Designing a minibinder against a Myxococcales porin

A surface built from beta strands and loops poses a mixed chemical problem. Its nonpolar side chains favor burial, but covering them may also strip water from nearby charges and backbone groups, which then need new partners. Here the surface belongs to a porin from a Myxococcales bacterium, possibly a single domain of it, and the binder is an 86-residue miniprotein. All structures and outcomes below are model predictions, not experimental results.

Target sequence: MTIAGVASGSGTDIPADNWRPTADVGYAVSMGEMRGKINTATVQLKLEYANDVRSSAGTIAIGNTISANGMLDPTTTTDISTLRAYRFWRPVWNIIGDGTNLACCAVGGAVAVFKA

Starting binder: QRFLSREERNVAYYVFAEAVENPGLAERLLRSEEFLRFLRERYSPDAVEYILEAVRIVAEIRAGGPELYGMDEDFEPPEELRRILR

Modelled complex:
Amino acid sequence: MTIAGVASGSGTDIPADNWRPTADVGYAVSMGEMRGKINTATVQLKLEYANDVRSSAGTIAIGNTISANGMLDPTTTTDISTLRAYRFWRPVWNIIGDGTNLACCAVGGAVAVFKA
Amino acid sequence: QRFLSREERNVAYYVFAEAVENPGLAERLLRSEEFLRFLRERYSPDAVEYILEAVRIVAEIRAGGPELYGMDEDFEPPEELRRILR
């Protein structure tokens, strides 16, 4: 997945896949990578949740931040039980730039969600 | 932080997904000399360590069936790897 045009220092969430109905989830395990970084870019894999897909209710970070090309080690389990209160979820990439330059990179990752 | 080739990262995703979807597989792979030899003969030491760490994390999880995001849709795993994971 390619991300371009984000320069914000506060970060931007970019959808990585379609919304999915929330099952009886409890934990997530993730891994992530960045390639082809141009300018300052920091990325993090998150899960976004909502009761209406047009009105995000929030996000929960499940991956470590990645600020250089390469892969970070897989995360340990992340408690995502908060998602059970919401009807839908999807993976998103958060990207933070330097507030000035175009942030550009390719990202890839995996997330598995499990019930408690 | 590790630099993995395109094949190495997709193999990591594939092994992770299979281990998550098949109860007991992660534990079996951690004890498999055939699996470890396959990885060491074909992939970099960094990729081997990365893949084994992912398998160890899955072996510690007790929850049921996963939803997965992240592997290239057109990735075809090496046939020997598919056989080992079955």

Each round makes substitutions in the binder and compares the variant with the parent sequence, meaning the best design so far. The first parent has no reliably predicted position on the target.

1. Y13L+I57E is predicted to render the binder less potent at binding the target. The substitutions remove an aromatic ring from helix 1 and put a negative charge on helix 4. Neither parent nor variant docks convincingly, so contacts cannot explain the difference. The starting design remains the parent.

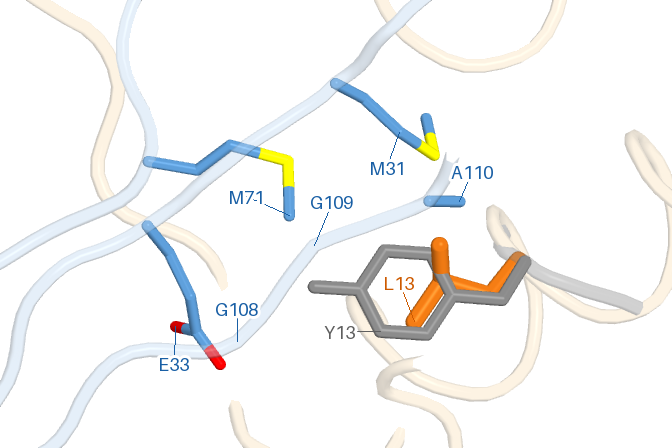
Y13L near target Met31, Glu33, Met71 and Ala110, with the old side chain gray, the new one orange and target residues blue. The close-ups each come from a single predicted structure, whose polar contacts are dashed; some don't hold up in repeat predictions, and the text doesn't count them.

2. The predicted binding outcome for I57K, relative to the parent sequence, is a large gain. A well-defined complex appears, with Lys57 of helix 4 lying against target Val29 and Pro74. Lysine's long hydrocarbon stem can plausibly cover these residues while its charged tip stays in water, though no salt bridge is seen to explain the size of the effect. I57K is carried forward.

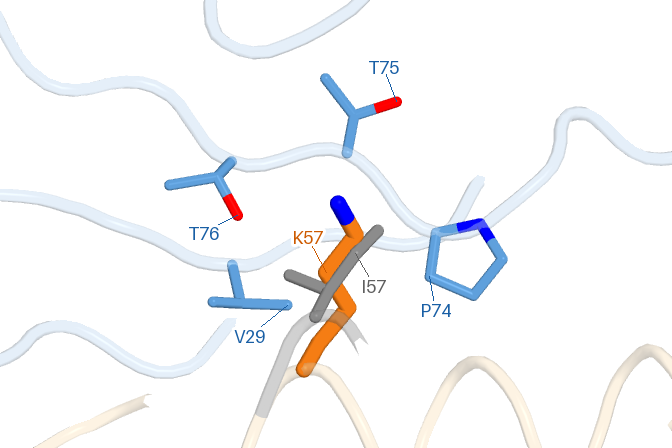
I57K with target Val29, Pro74, Thr75 and Thr76.

3. Given F16Y+I61V, predicted binding drops sharply. In the parent, Phe16 of helix 1 covers target Val29, Met31, Ala110 and Ala112, and Ile61, in a loop, meets target Tyr27 and Phe114. The variant has no dependable binding position. A tyrosine hydroxyl may be costly to bury on so nonpolar a patch, but position 61 shrinks at the same time. Both substitutions are dropped.

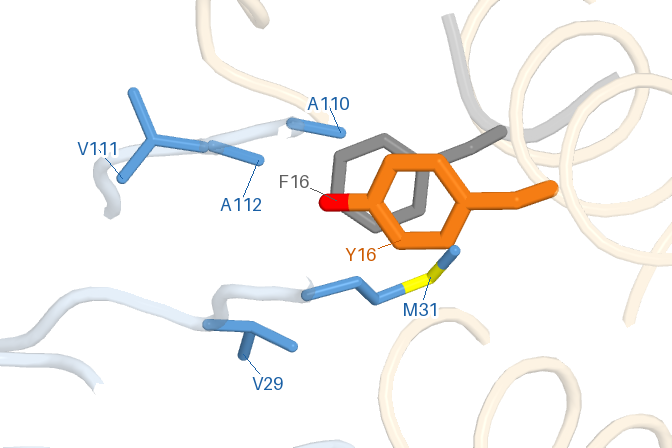
F16Y with target Val29, Met31, Ala110, Val111 and Ala112.

4. Against the parent sequence, R9A+Y50R is predicted to leave a poorer binder. Ala9 in helix 1 gives up arginine's salt bridge to target Glu33. On helix 4, Tyr50 spans target Met31 and the stretch from Met71 to Pro74, hydrogen bonding to the Leu72 backbone; Arg50 keeps only the packing on Leu72 and Pro74. Binder Arg2 also loses its salt bridge to target Asp73. Any of these losses could contribute, and the parent stands.

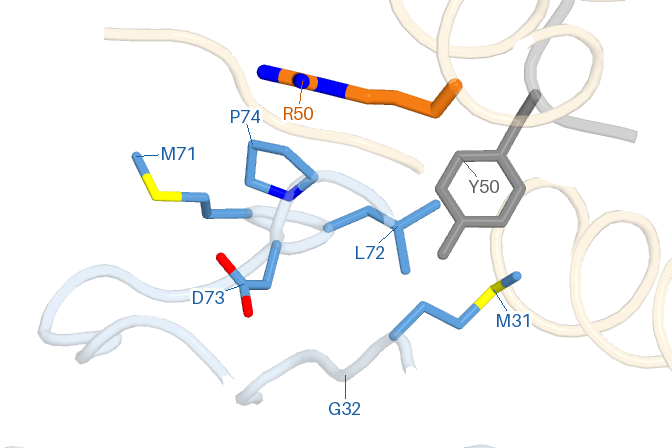
Y50R with target Met31 and Met71 through Pro74.

5. E67D+G70E comes out better than the parent sequence in predicted binding. In the binder's strand, Asp67 still rests on target Trp89 and trades glutamate's packing on Val113 for a main-chain hydrogen bond to it. Glu70, like the glycine before it, only grazes target Gly109 and Ala110, while the binder's Met71 gains contact with target Gly108. Better strand pairing may be responsible. Both substitutions are kept.

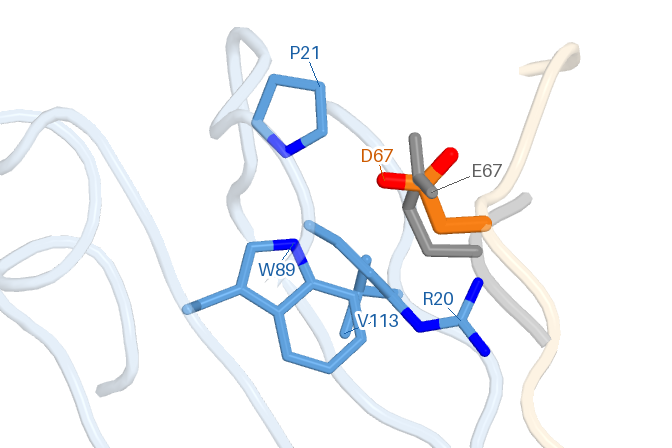
E67D with target Arg20, Pro21, Trp89 and Val113.

6. When E53K+I61A is modeled, the stability of the complex is essentially unaffected. Lys53 of helix 4 stays on target Pro74 and adds a salt bridge to Asp73. Ala61 keeps target Phe114 and exchanges Val29 for Tyr27, and binder Lys57 gains a hydrogen bond to target Thr76. The changes may offset one another, or each may be worth little, as exposed salt bridges often are. The parent is retained.

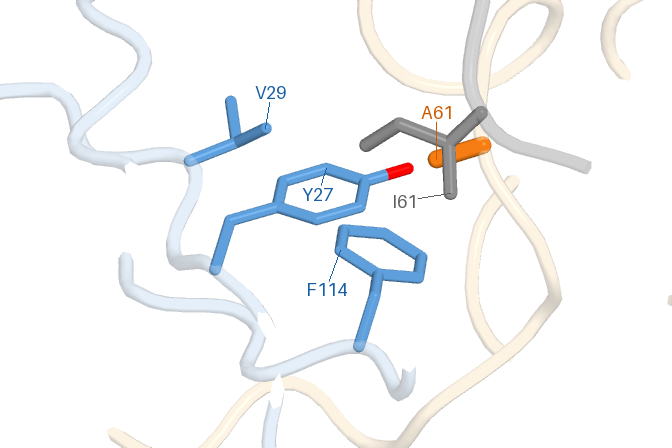
I61A with target Tyr27, Val29 and Phe114.

7. I61Y+A63D+D67E is predicted to render the binder more potent. Tyr61 extends isoleucine's coverage of target Val29 and Phe114 to Tyr27 and Thr76, while Asp63 touches target Lys115 as alanine did. The longer Glu67 forms a salt bridge to target Arg20. The strand pairing also rearranges: the main chains of binder Glu67 and Leu68 bond to target Val111, and binder Gly65 takes over the bond to Val113. Binder Tyr69 leaves target Ala16, Asp17 and Pro91. Glutamate's return in a winning variant cautions against crediting Asp67 alone in round 5. All three substitutions enter the parent.

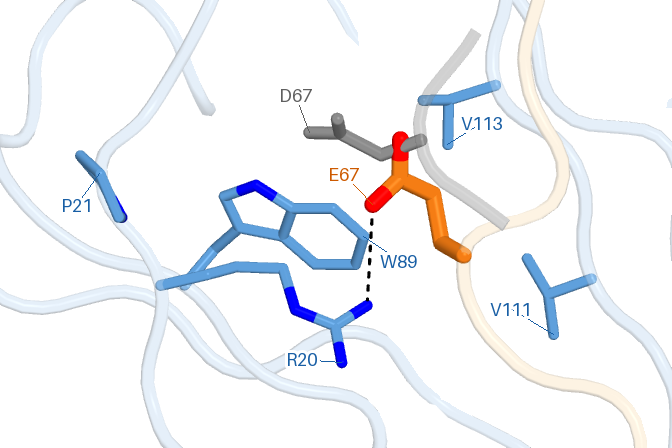
D67E with target Arg20, Trp89, Val111 and Val113.

8. For Y50F+E53F+E67N, the predicted outcome against the parent sequence is a loss. Phe50 preserves most of tyrosine's packing but has no hydroxyl to offer the backbone of target Leu72. Phe53 adds target Thr75 to its contact with Pro74. The neutral Asn67 loses target Arg20, Trp89 and the main-chain bond to Val111, although it hydrogen bonds to the Val113 backbone. The extra nonpolar surface apparently fails to repay the lost polar pairings, and the variant is set aside.

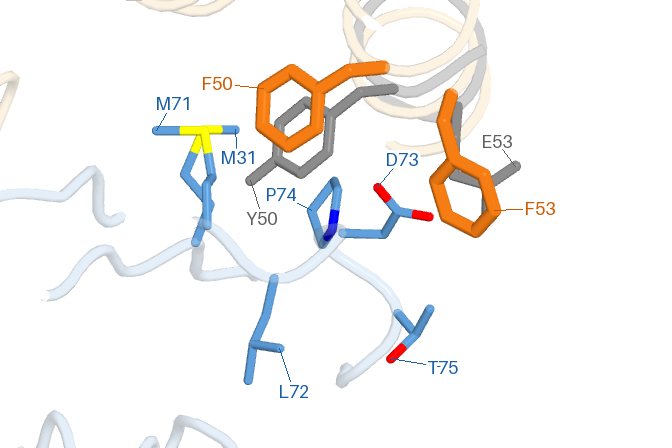
Y50F+E53F with target Met31 and Met71 through Thr75.

9. With R2K+R9N+V20A, modeled binding falls steeply. Lys2 keeps the positive charge, yet loses both arginine's salt bridge to target Asp73 and its main-chain bond to Met71. Asn9 replaces the salt bridge to target Glu33 with a hydrogen bond and no longer reaches Met71. Ala20 in helix 1 scarcely meets target Ala112, against which valine rests. Each side chain is smaller, and together they probably loosen the interface in several places. None is kept.

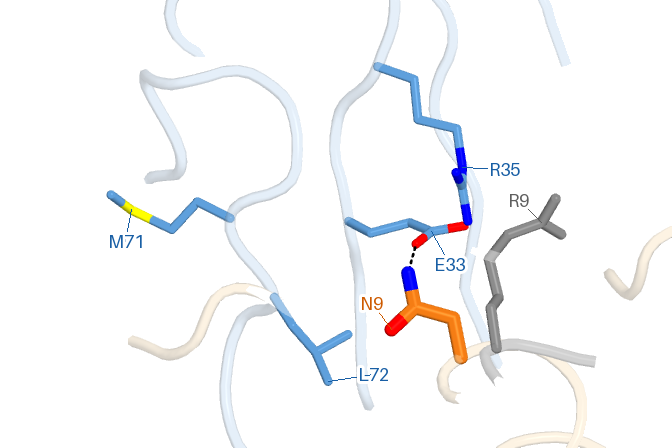
R9N with target Glu33, Arg35, Met71 and Leu72.

10. F16I+E70V is predicted to leave a much poorer binder than the parent sequence. The parent's Phe16 covers target Val29, Met31 and Ala110 through Ala112, while its Glu70 now lies on target Gly108 and hydrogen bonds to the Gly109 backbone. The variant cannot be placed with confidence. Isoleucine may be a poor stand-in for a flat ring, and valine has no hydrogen-bonding side chain, but the two effects cannot be separated. The parent stays.

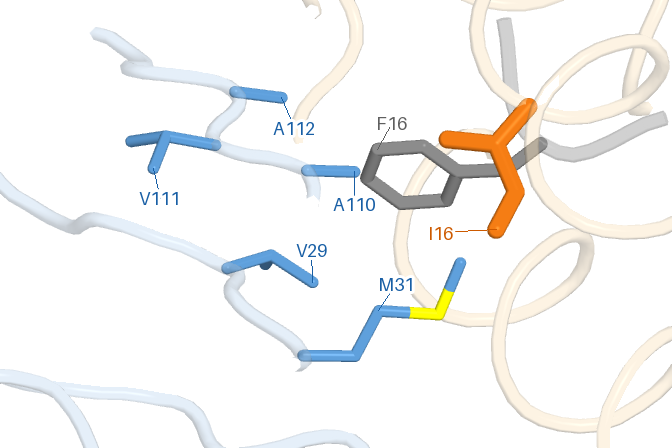
F16I with target Val29, Met31, Ala110, Val111 and Ala112.

11. L4M+Y69H compares unfavorably with the parent sequence in predicted binding. In the N-terminal loop, Met4 leaves leucine's partner, target Met71, for Leu72 and makes a main-chain bond to target Gly70. Binder Gln1 loses its hydrogen bonds to the target backbone at Ala68 and Asn69, although other bonds form. His69, like tyrosine, only skims target Gly109 and Ala110. The rearranged terminus is a possible cause, and both substitutions are discarded.

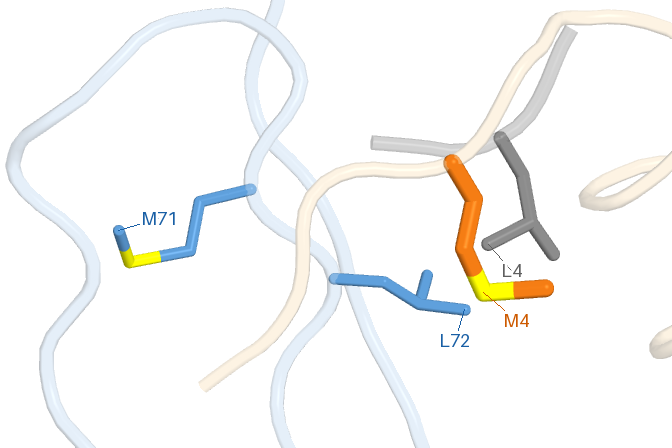
L4M with target Met71 and Leu72.

12. When L4I is modeled, the complex is destabilized. Ile4 touches target Met71 just as leucine does. Elsewhere, binder Phe3 gains contact with target Gly70, and binder Glu70 loses a hydrogen bond to the target's Gly109 backbone. Branching closer to the main chain may suit this loop less well, but the contacts give no clear explanation. Leu4 is retained.

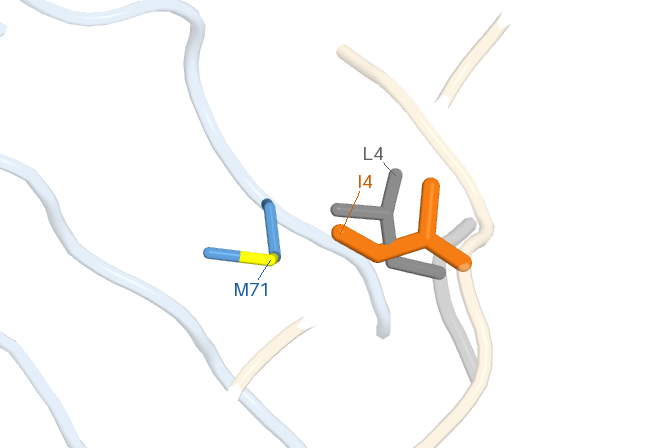
L4I with target Met71.

13. L4T+F16Y+E70I is predicted to render the binder far less potent. No credible complex remains to preserve the contacts of binder Leu4 with target Met71, Phe16 with the target's nonpolar patch, or Glu70 with target Gly109. Every replacement of Phe16 so far accompanies such a collapse, which suggests a need for that ring, although none is tested alone. The parent is unchanged.

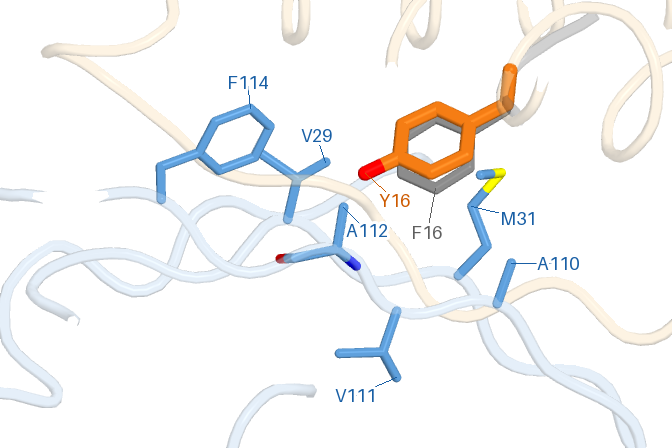
F16Y, with the variant laid onto the parent's pose, near target Val29, Met31, Ala110, Ala112 and Phe114.

14. The computed binding outcome for R9W+L68F, measured against the parent sequence, is a loss. Trp9 lies against target Gly32, Glu33 and Leu72 but cannot form arginine's salt bridge, and binder Tyr13 loses target Met71. In the strand, Phe68 extends leucine's packing on target Asp17 and Pro91 to Ala16, Gly109 and Val111. Wider coverage does not rescue the pair, perhaps because the charge pairing matters more. Neither is adopted.

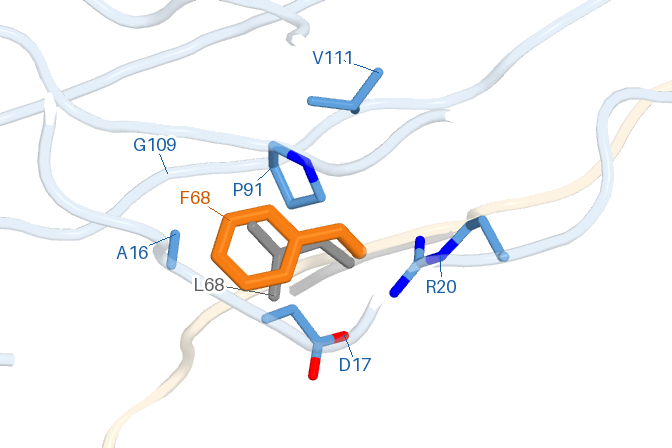
L68F with target Ala16, Asp17, Pro91, Gly109 and Val111.

15. Given Y61A, predicted binding stays about level. Ala61 keeps target Tyr27 and Phe114 but releases Val29 and Thr76, while binder Asp63 gains a salt bridge to target Lys115. The ring thus seems dispensable, consistent with round 6, and is unlikely to account for the gain in round 7. With no improvement, Tyr61 stays.

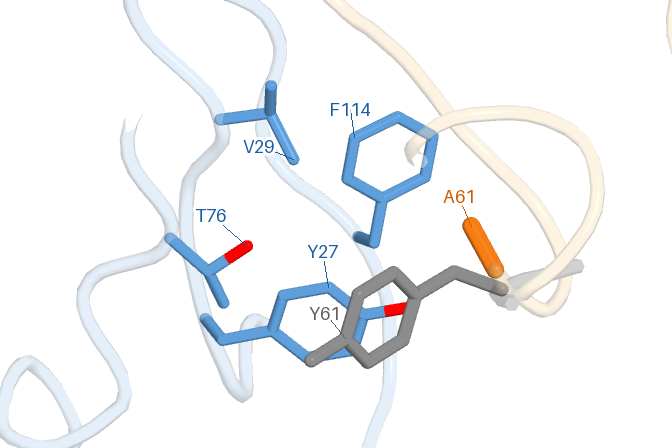
Y61A with target Tyr27, Val29, Thr76 and Phe114.

16. Against the parent sequence, Q1L+L68M is predicted to give a better binder. Leu1 gives up glutamine's hydrogen bonds to the target backbone, keeps the packing on target Gly70 through Leu72, and adds Ile66 and Ala68. Met68 retains target Pro91 and the main-chain bond to Val111, leaves the charged Asp17, and gains packing on Ala16, Gly109 and Val111. Better matching of nonpolar surfaces plausibly outweighs the lost hydrogen bonds, including one from binder Glu70 to target Gly109. Both substitutions are kept.

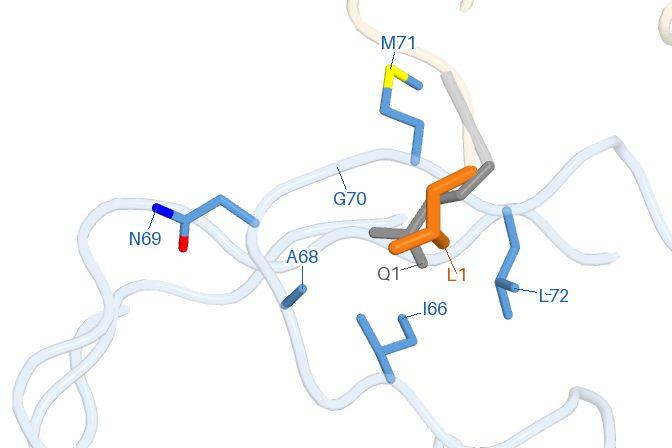
Q1L with target Ile66 and Ala68 through Leu72.

This variant is the best overall, with a confidently modeled interface and far better predicted binding than the start. Its net substitutions are Q1L+I57K+I61Y+A63D+L68M+G70E.

Final binder: LRFLSREERNVAYYVFAEAVENPGLAERLLRSEEFLRFLRERYSPDAVEYILEAVRKVAEYRDGGPEMYEMDEDFEPPEELRRILR

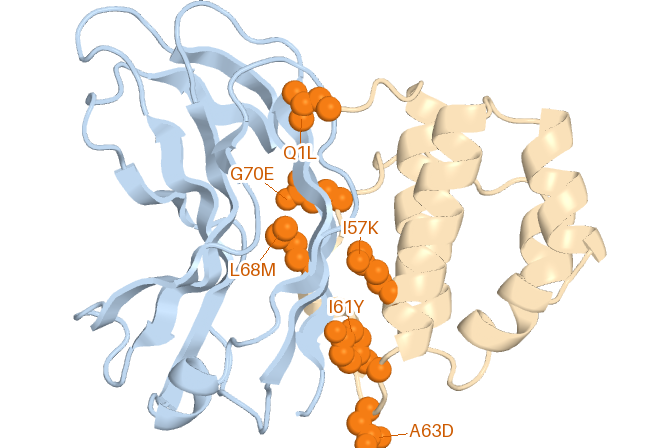
The final complex, with the target pale blue, the binder pale orange and side chains that differ from the start as orange spheres.

The predictions favor a binder that covers the target's nonpolar strand surface and satisfies the polar groups around it. Binder Phe16 and Tyr13 supply rings over target Met31 and Ala110, and Tyr50 combines a ring with a hydrogen bond to the target's Leu72 backbone. Lysine at binder position 57, beside target Val29 and Pro74, is the only gain traced to a single substitution. Around this core, the favored design pairs its Arg2, Arg9 and Glu67 with target Asp73, Glu33 and Arg20, respectively. Its main chain from Gly65 to Glu70 bonds to target Val113, Val111 and Gly109, and its nonpolar Leu1, Leu4 and Met68 cover the margins. Binder position 61 tolerates a small side chain.

The models disfavor isoleucine at binder position 4. They also disfavor, though only in combinations, replacing Phe16 or Tyr50, removing the charge at 9 or 67, and placing a branched nonpolar residue at 70. Added bulk or an extra salt bridge does not by itself ensure better predicted binding.